The target is the penicillinase repressor from Oscillospiraceae.

Target sequence: MNTEHPRYFRLTKSENEIMELMWKEGHPLSRSEIIELTPERTWKPSSIHILLNSMLEKNAIEVAGFVQSTKNYARTFVPCVSSDAYAIMQIKSSPTFSQKSVPSLLTALVEEVTELDILGQLEDIIKTRKKEL

Starting nanobody, numbered sequentially along the chain: DVQLVESGGGLVQPGGSLRLSCAASGFTLGTYTMGWFRQAPGKEREFIGSIYAGDDNTFYAVSEKGRFTISRDNSKNTLYLQMNSLRPEDTAVYYCAATSNIFRLREYDYWGQGTLVTVSS

All structures and changes in binding described here are computed, and none has been confirmed by measurement.

The model suggests that threonine in place of the binder's Phe103 leaves affinity far lower than in the starting design, which is the template until a variant improves on it. In CDR3, the phenyl ring lies against the target's Pro6 and its helix residues Ala85, Ile88 and Met89. The variant cannot be placed reliably, but threonine is probably too small and polar for this hydrophobic patch.

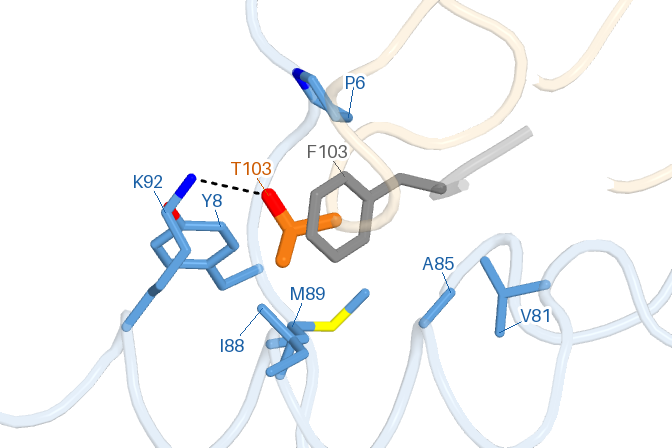
Threonine in place of Phe103 near target Pro6, Ala85, Ile88 and Met89, with the old side chain gray, the new one orange and target residues blue. Here and below, any dashes link polar atoms that lie close in one sampled model; the text counts only contacts that most of the models share.

Carrying phenylalanine in place of Tyr32, the binder is predicted to bind much like the template, which is kept. This CDR1 tyrosine only grazes the target's Thr128, and phenylalanine makes no consistent contact, so the hydroxyl appears to contribute little.

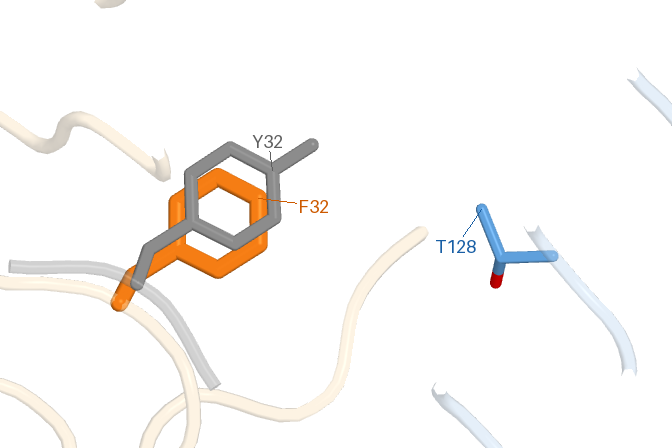
Phenylalanine in place of Tyr32, with target Thr128.

Within CDR1, isoleucine in place of Thr28 does not appreciably alter predicted affinity and is not adopted. Threonine hydrogen-bonds to Asp124 on a target helix, whereas isoleucine simply rests against that residue. Either the bond is worth little or the added packing makes up for it.

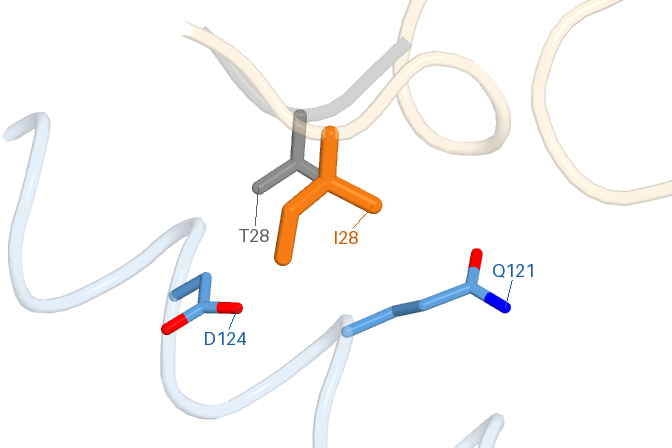
Isoleucine in place of Thr28, with target Gln121 and Asp124.

As a result of asparagine in place of Gly54, predicted affinity is lost, so glycine stays. This CDR2 residue has no regular partner on the target, and the variant's binding geometry is uncertain, so contacts do not explain the loss. The loop may rely on a backbone shape that glycine adopts more easily.

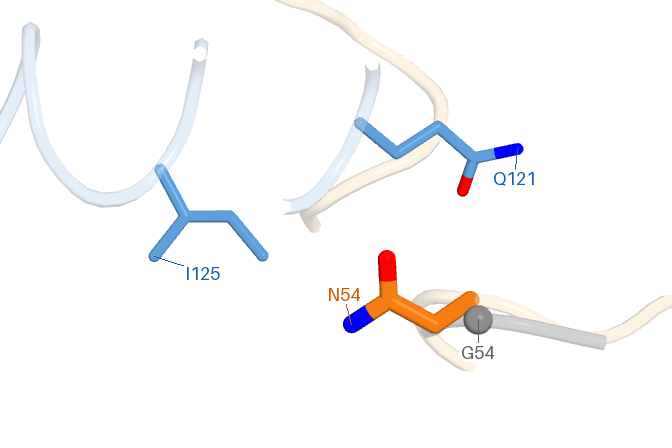
Asparagine in place of Gly54, with target Gln121 and Ile125.

Against the template, the variant with asparagine in place of Arg106 roughly ties on predicted affinity. The CDR3 arginine forms a salt bridge with Glu62 on a target strand, and asparagine stays against that glutamate with a hydrogen bond instead. Elsewhere, the binder's Lys65 loses its hydrogen bond and packing with the target's His27. A positive charge seems dispensable at 106, but the tie leaves the template unchanged.

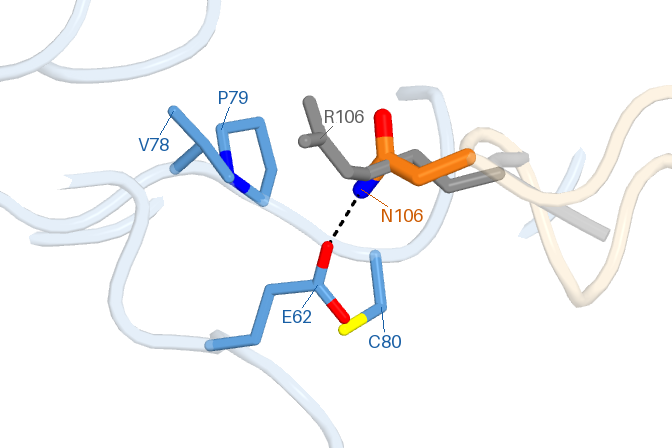
Asparagine in place of Arg106, with target Glu62, Val78, Pro79 and Cys80.

The model suggests that methionine in place of Phe103 leaves affinity lower than before, and the edit is dropped. No dependable bound structure emerges. Methionine is hydrophobic, but its flexible chain presumably covers the patch around the target's Ala85 and Met89 less fully than a flat ring.

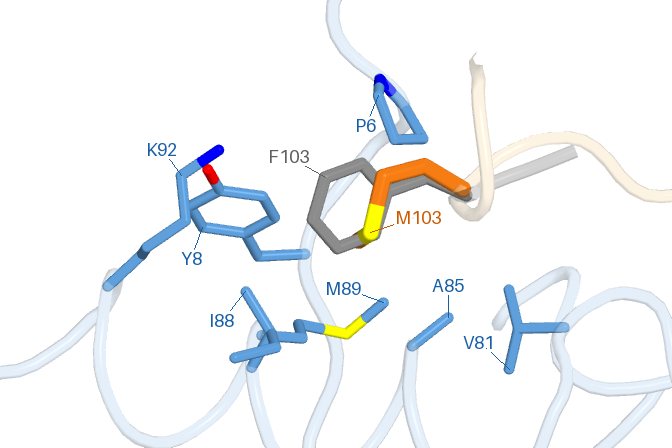
Methionine in place of Phe103, with target Pro6, Ala85, Ile88 and Met89.

Carrying isoleucine in place of Phe103, the binder is expected to bind far worse than the template, which stands. The new contacts cannot be assigned with confidence. Hydrophobicity alone seems insufficient: isoleucine branches next to the backbone and may fall short of the surface that the ring reaches.

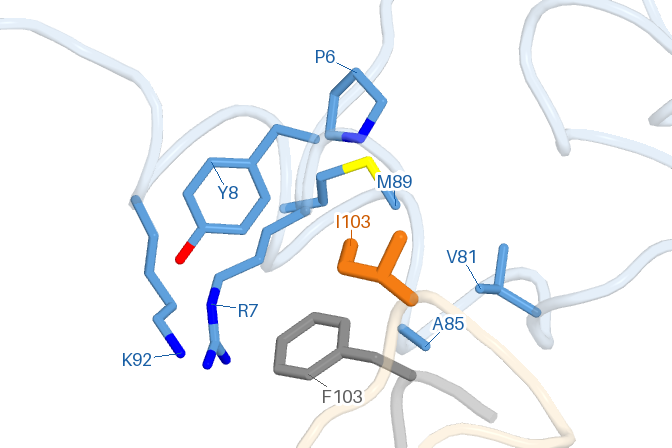
Isoleucine in place of Phe103, with target Pro6, Tyr8, Ala85 and Met89.

Within CDR3, aspartate in place of Asn101 leaves computed affinity essentially unaltered and is not kept. Asparagine has no lasting contact with the target, and aspartate only brushes the target's Asn2, so the new charge apparently has little to interact with.

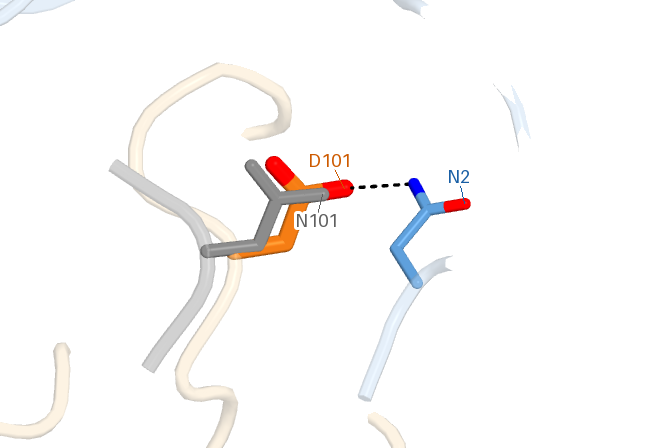
Aspartate in place of Asn101, with target Asn2.

As a result of glycine in place of Asp56, predicted affinity is gained, and this variant becomes the template. Neither residue engages the target consistently, so direct contacts offer no explanation. Glycine may let CDR2 turn more comfortably, or it may help to remove a negative charge from a loop whose Asp55 lies near the target's Asp84.

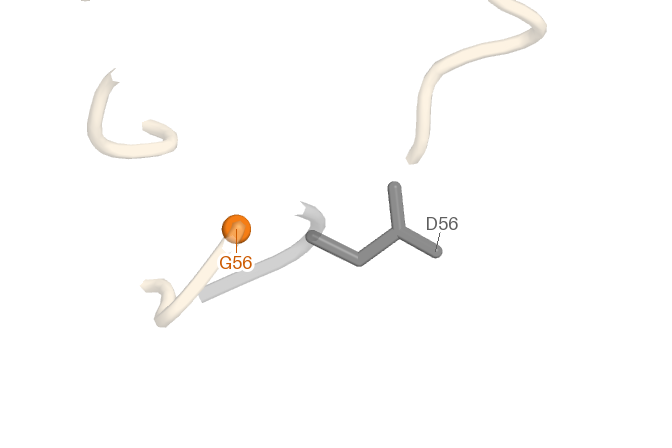
Glycine in place of Asp56, with no target residue close enough to draw.

Against the new template, the variant with histidine in place of Phe103 loses heavily on predicted affinity and is set aside. Phenylalanine here meets the target's His5, Pro6, Ala85 and Met89, while the histidine variant has no well-defined placement. Histidine is aromatic too, but its smaller, polar ring is probably a poor match for this mostly nonpolar surface.

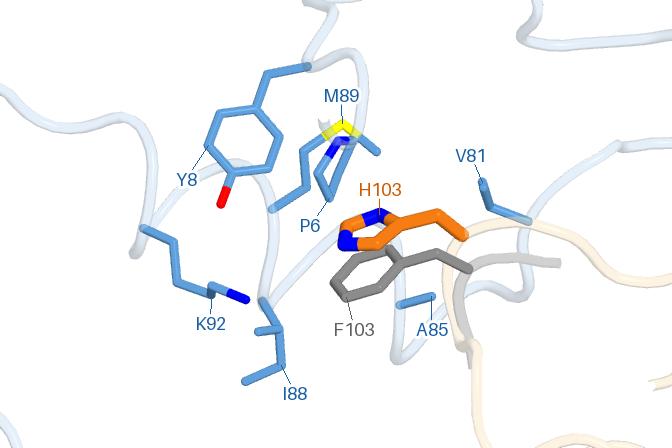
Histidine in place of Phe103, with target Pro6, Ala85, Ile88 and Met89.

The model suggests that leucine in place of Phe103 lowers affinity, so phenylalanine remains. On the target, leucine keeps contact with Ala85 and picks up Ile88 and Lys92, but gives up His5, Pro6 and Met89. It seems able to sit on the helix without bridging to the target's N-terminal segment as the ring does.

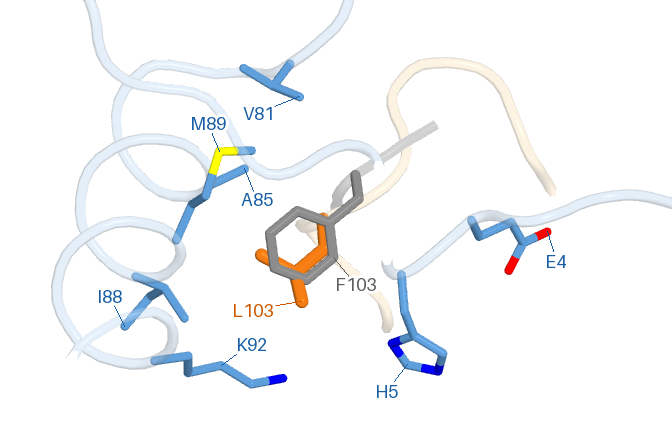
Leucine in place of Phe103, with target His5, Ala85, Ile88, Met89 and Lys92.

Carrying leucine in place of Gly30, valine in place of Leu105 and asparagine in place of Arg106, the binder is predicted to bind better than the template, and all three edits go forward. In CDR1, Leu30 leans on the target's Gln121, which glycine hardly reaches. In CDR3, Val105 keeps leucine's contacts with the target's Cys80 and Val81, drops Ser82, and adds a hydrogen bond between its own backbone and that of Cys80. Asn106 trades the salt bridge to the target's Glu62 for a hydrogen bond and close packing, and also bonds to the backbone of target Pro79.

Elsewhere, the binder's Phe59 and Val62 gain contact with the target's Pro79 and His27 respectively, while its Thr28 lets go of target Gln121 and Asp124. The shorter CDR3 side chains may let the two backbones approach more closely, although this variant alone cannot assign credit to any one edit.

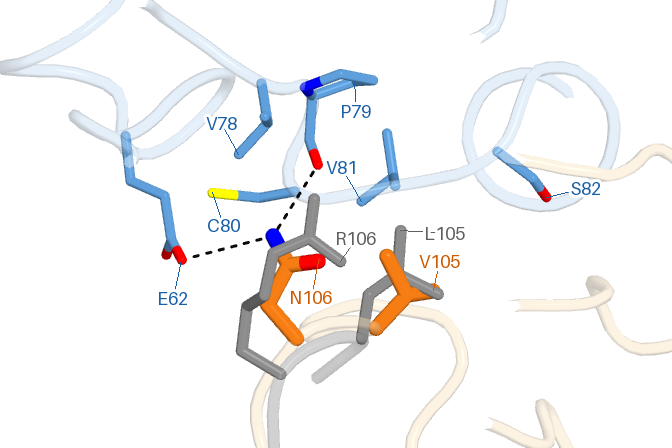
Valine in place of Leu105 and asparagine in place of Arg106, with target Glu62, Pro79, Cys80, Val81 and Ser82.

Within the binder, valine in place of Phe103 sharply decreases modelled affinity and is rejected. In this template the ring touches the target's Pro6, Tyr8, Ala85, Ile88 and Met89, whereas valine merely skims Arg7, Cys80, Val81 and Met89. The binder's Val62 and Ile102 also part from target His27 and Ile88 respectively, though its Asp55 gains a backbone hydrogen bond to target Asp84. Short and branched near the backbone, like threonine and isoleucine, valine likely leaves much of the patch uncovered.

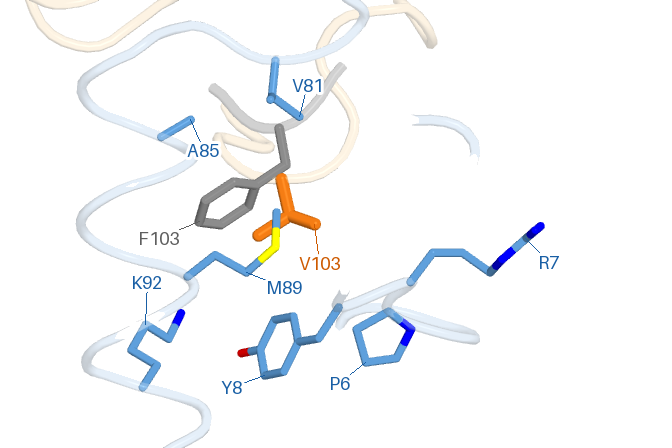
Valine in place of Phe103, with target Pro6, Arg7, Tyr8, Val81, Ala85 and Met89.

With asparagine in place of Thr99, predicted affinity is gained, and the edit joins the template. Neither side chain at this CDR3 position holds a contact with the target, so the interface does not account for the gain. An indirect effect on the loop's shape is possible.

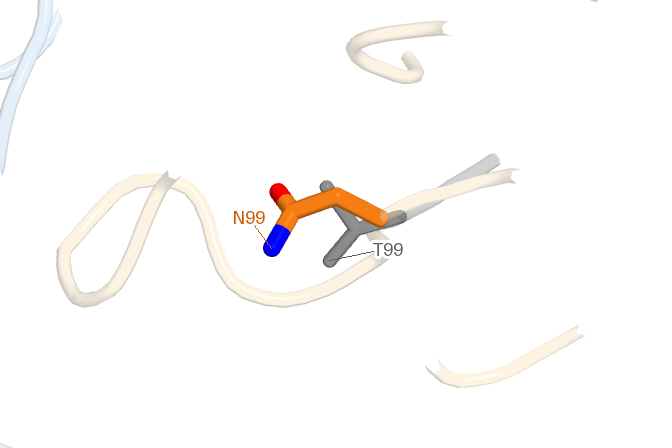
Asparagine in place of Thr99, with no target residue near enough to show.

Against that template, the variant with serine in place of Val105 loses on computed affinity and is not retained. Serine preserves the backbone pairing with the target's Cys80 and adds hydrogen bonds to the backbone of Cys80 and Val81. However, valine's packing against both is gone, and the binder's Ile102 separates from target Ile88. The extra bonds probably do not repay the lost nonpolar contact and the cost of taking a hydroxyl out of water.

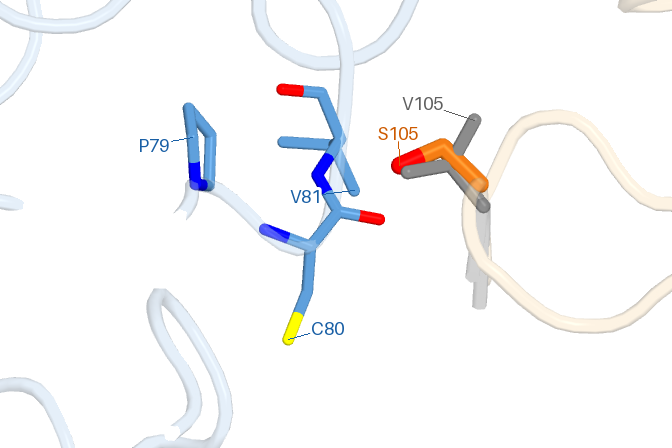
Serine in place of Val105, with target Pro79, Cys80 and Val81.

The model suggests that arginine in place of Asn106 leaves affinity far lower, so asparagine is kept. Arginine restores the salt bridge to the target's Glu62 and lies against Val78, but the bond to the backbone of target Pro79 disappears, as does the contact between binder Ile102 and target Ile88. Because the two residues roughly tie in the starting design, where asparagine lacks the Pro79 bond, the preference appears to depend on context. With Val105 paired to the target's backbone, the longer side chain may be harder to accommodate.

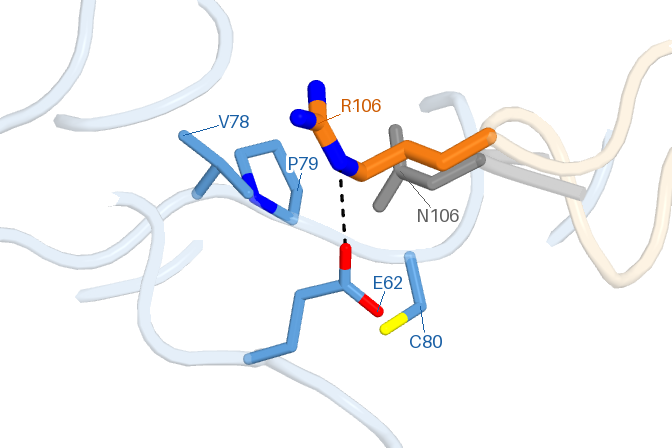
Arginine in place of Asn106, with target Glu62, Val78, Pro79 and Cys80.

Carrying asparagine in place of Asp55, the binder is predicted to bind about as well as the template, which stays unchanged. The CDR2 aspartate sits against the target's Asp84 and makes a backbone hydrogen bond with it despite their like charges. Asparagine removes the repulsion while still touching and hydrogen-bonding to Asp84, so the tie suggests that the repulsion costs little.

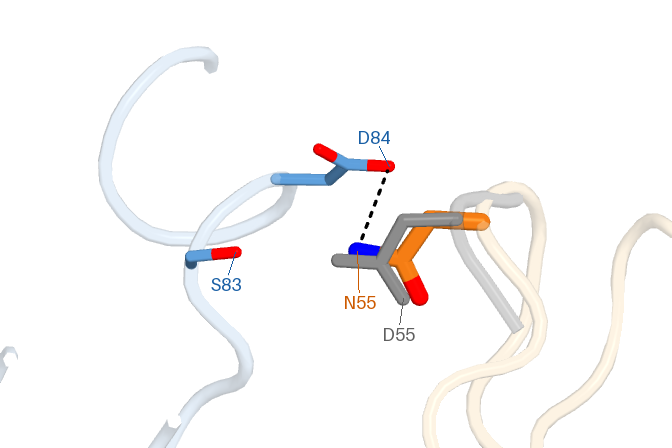
Asparagine in place of Asp55, with target Ser83 and Asp84.

The best design overall differs from the start by Leu30, Gly56, Asn99, Val105 and Asn106, and is predicted to bind far better, with a confidently modelled interface.

Final sequence: DVQLVESGGGLVQPGGSLRLSCAASGFTLLTYTMGWFRQAPGKEREFIGSIYAGDGNTFYAVSEKGRFTISRDNSKNTLYLQMNSLRPEDTAVYYCAANSNIFRVNEYDYWGQGTLVTVSS

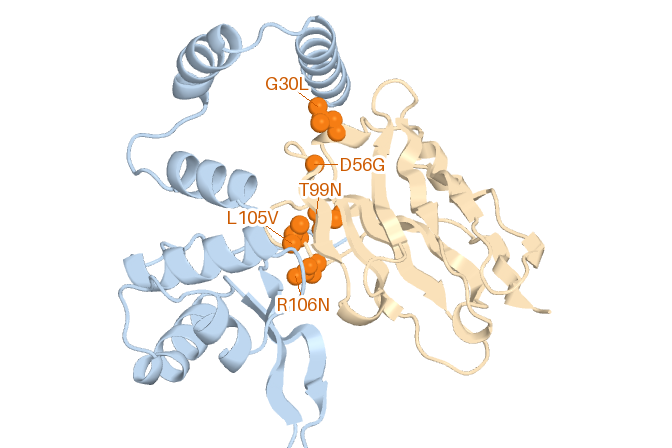
The whole final complex, with the target pale blue, the binder pale orange and the side chains that differ from the start as orange spheres.

The predictions favor a binder anchored by CDR3. Position 103 calls for phenylalanine, whose broad nonpolar ring spans the target's Pro6, Tyr8, Ala85, Ile88 and Met89, with the binder's Ile102 alongside. Leucine and methionine do worse there, and threonine, valine, isoleucine and histidine far worse. A compact hydrophobic residue is favored over serine at 105, against the target's Cys80 and Val81. Next to that valine, 106 is best as asparagine, bonding to target Glu62 and the Pro79 backbone, and arginine is to be avoided.

The rest of the interface comes from binder Phe59, Tyr60 and Val62 around target Gly26 to Pro28, binder Tyr52 and Asp55 at target Ser82 and Asp84, and binder Leu30 and Thr31 at target Gln121 and Ile125. Away from direct contact, the predictions favor glycine at binder positions 54 and 56 and asparagine at 99, while the edits tried at 28, 32, 55 and 101 make little difference.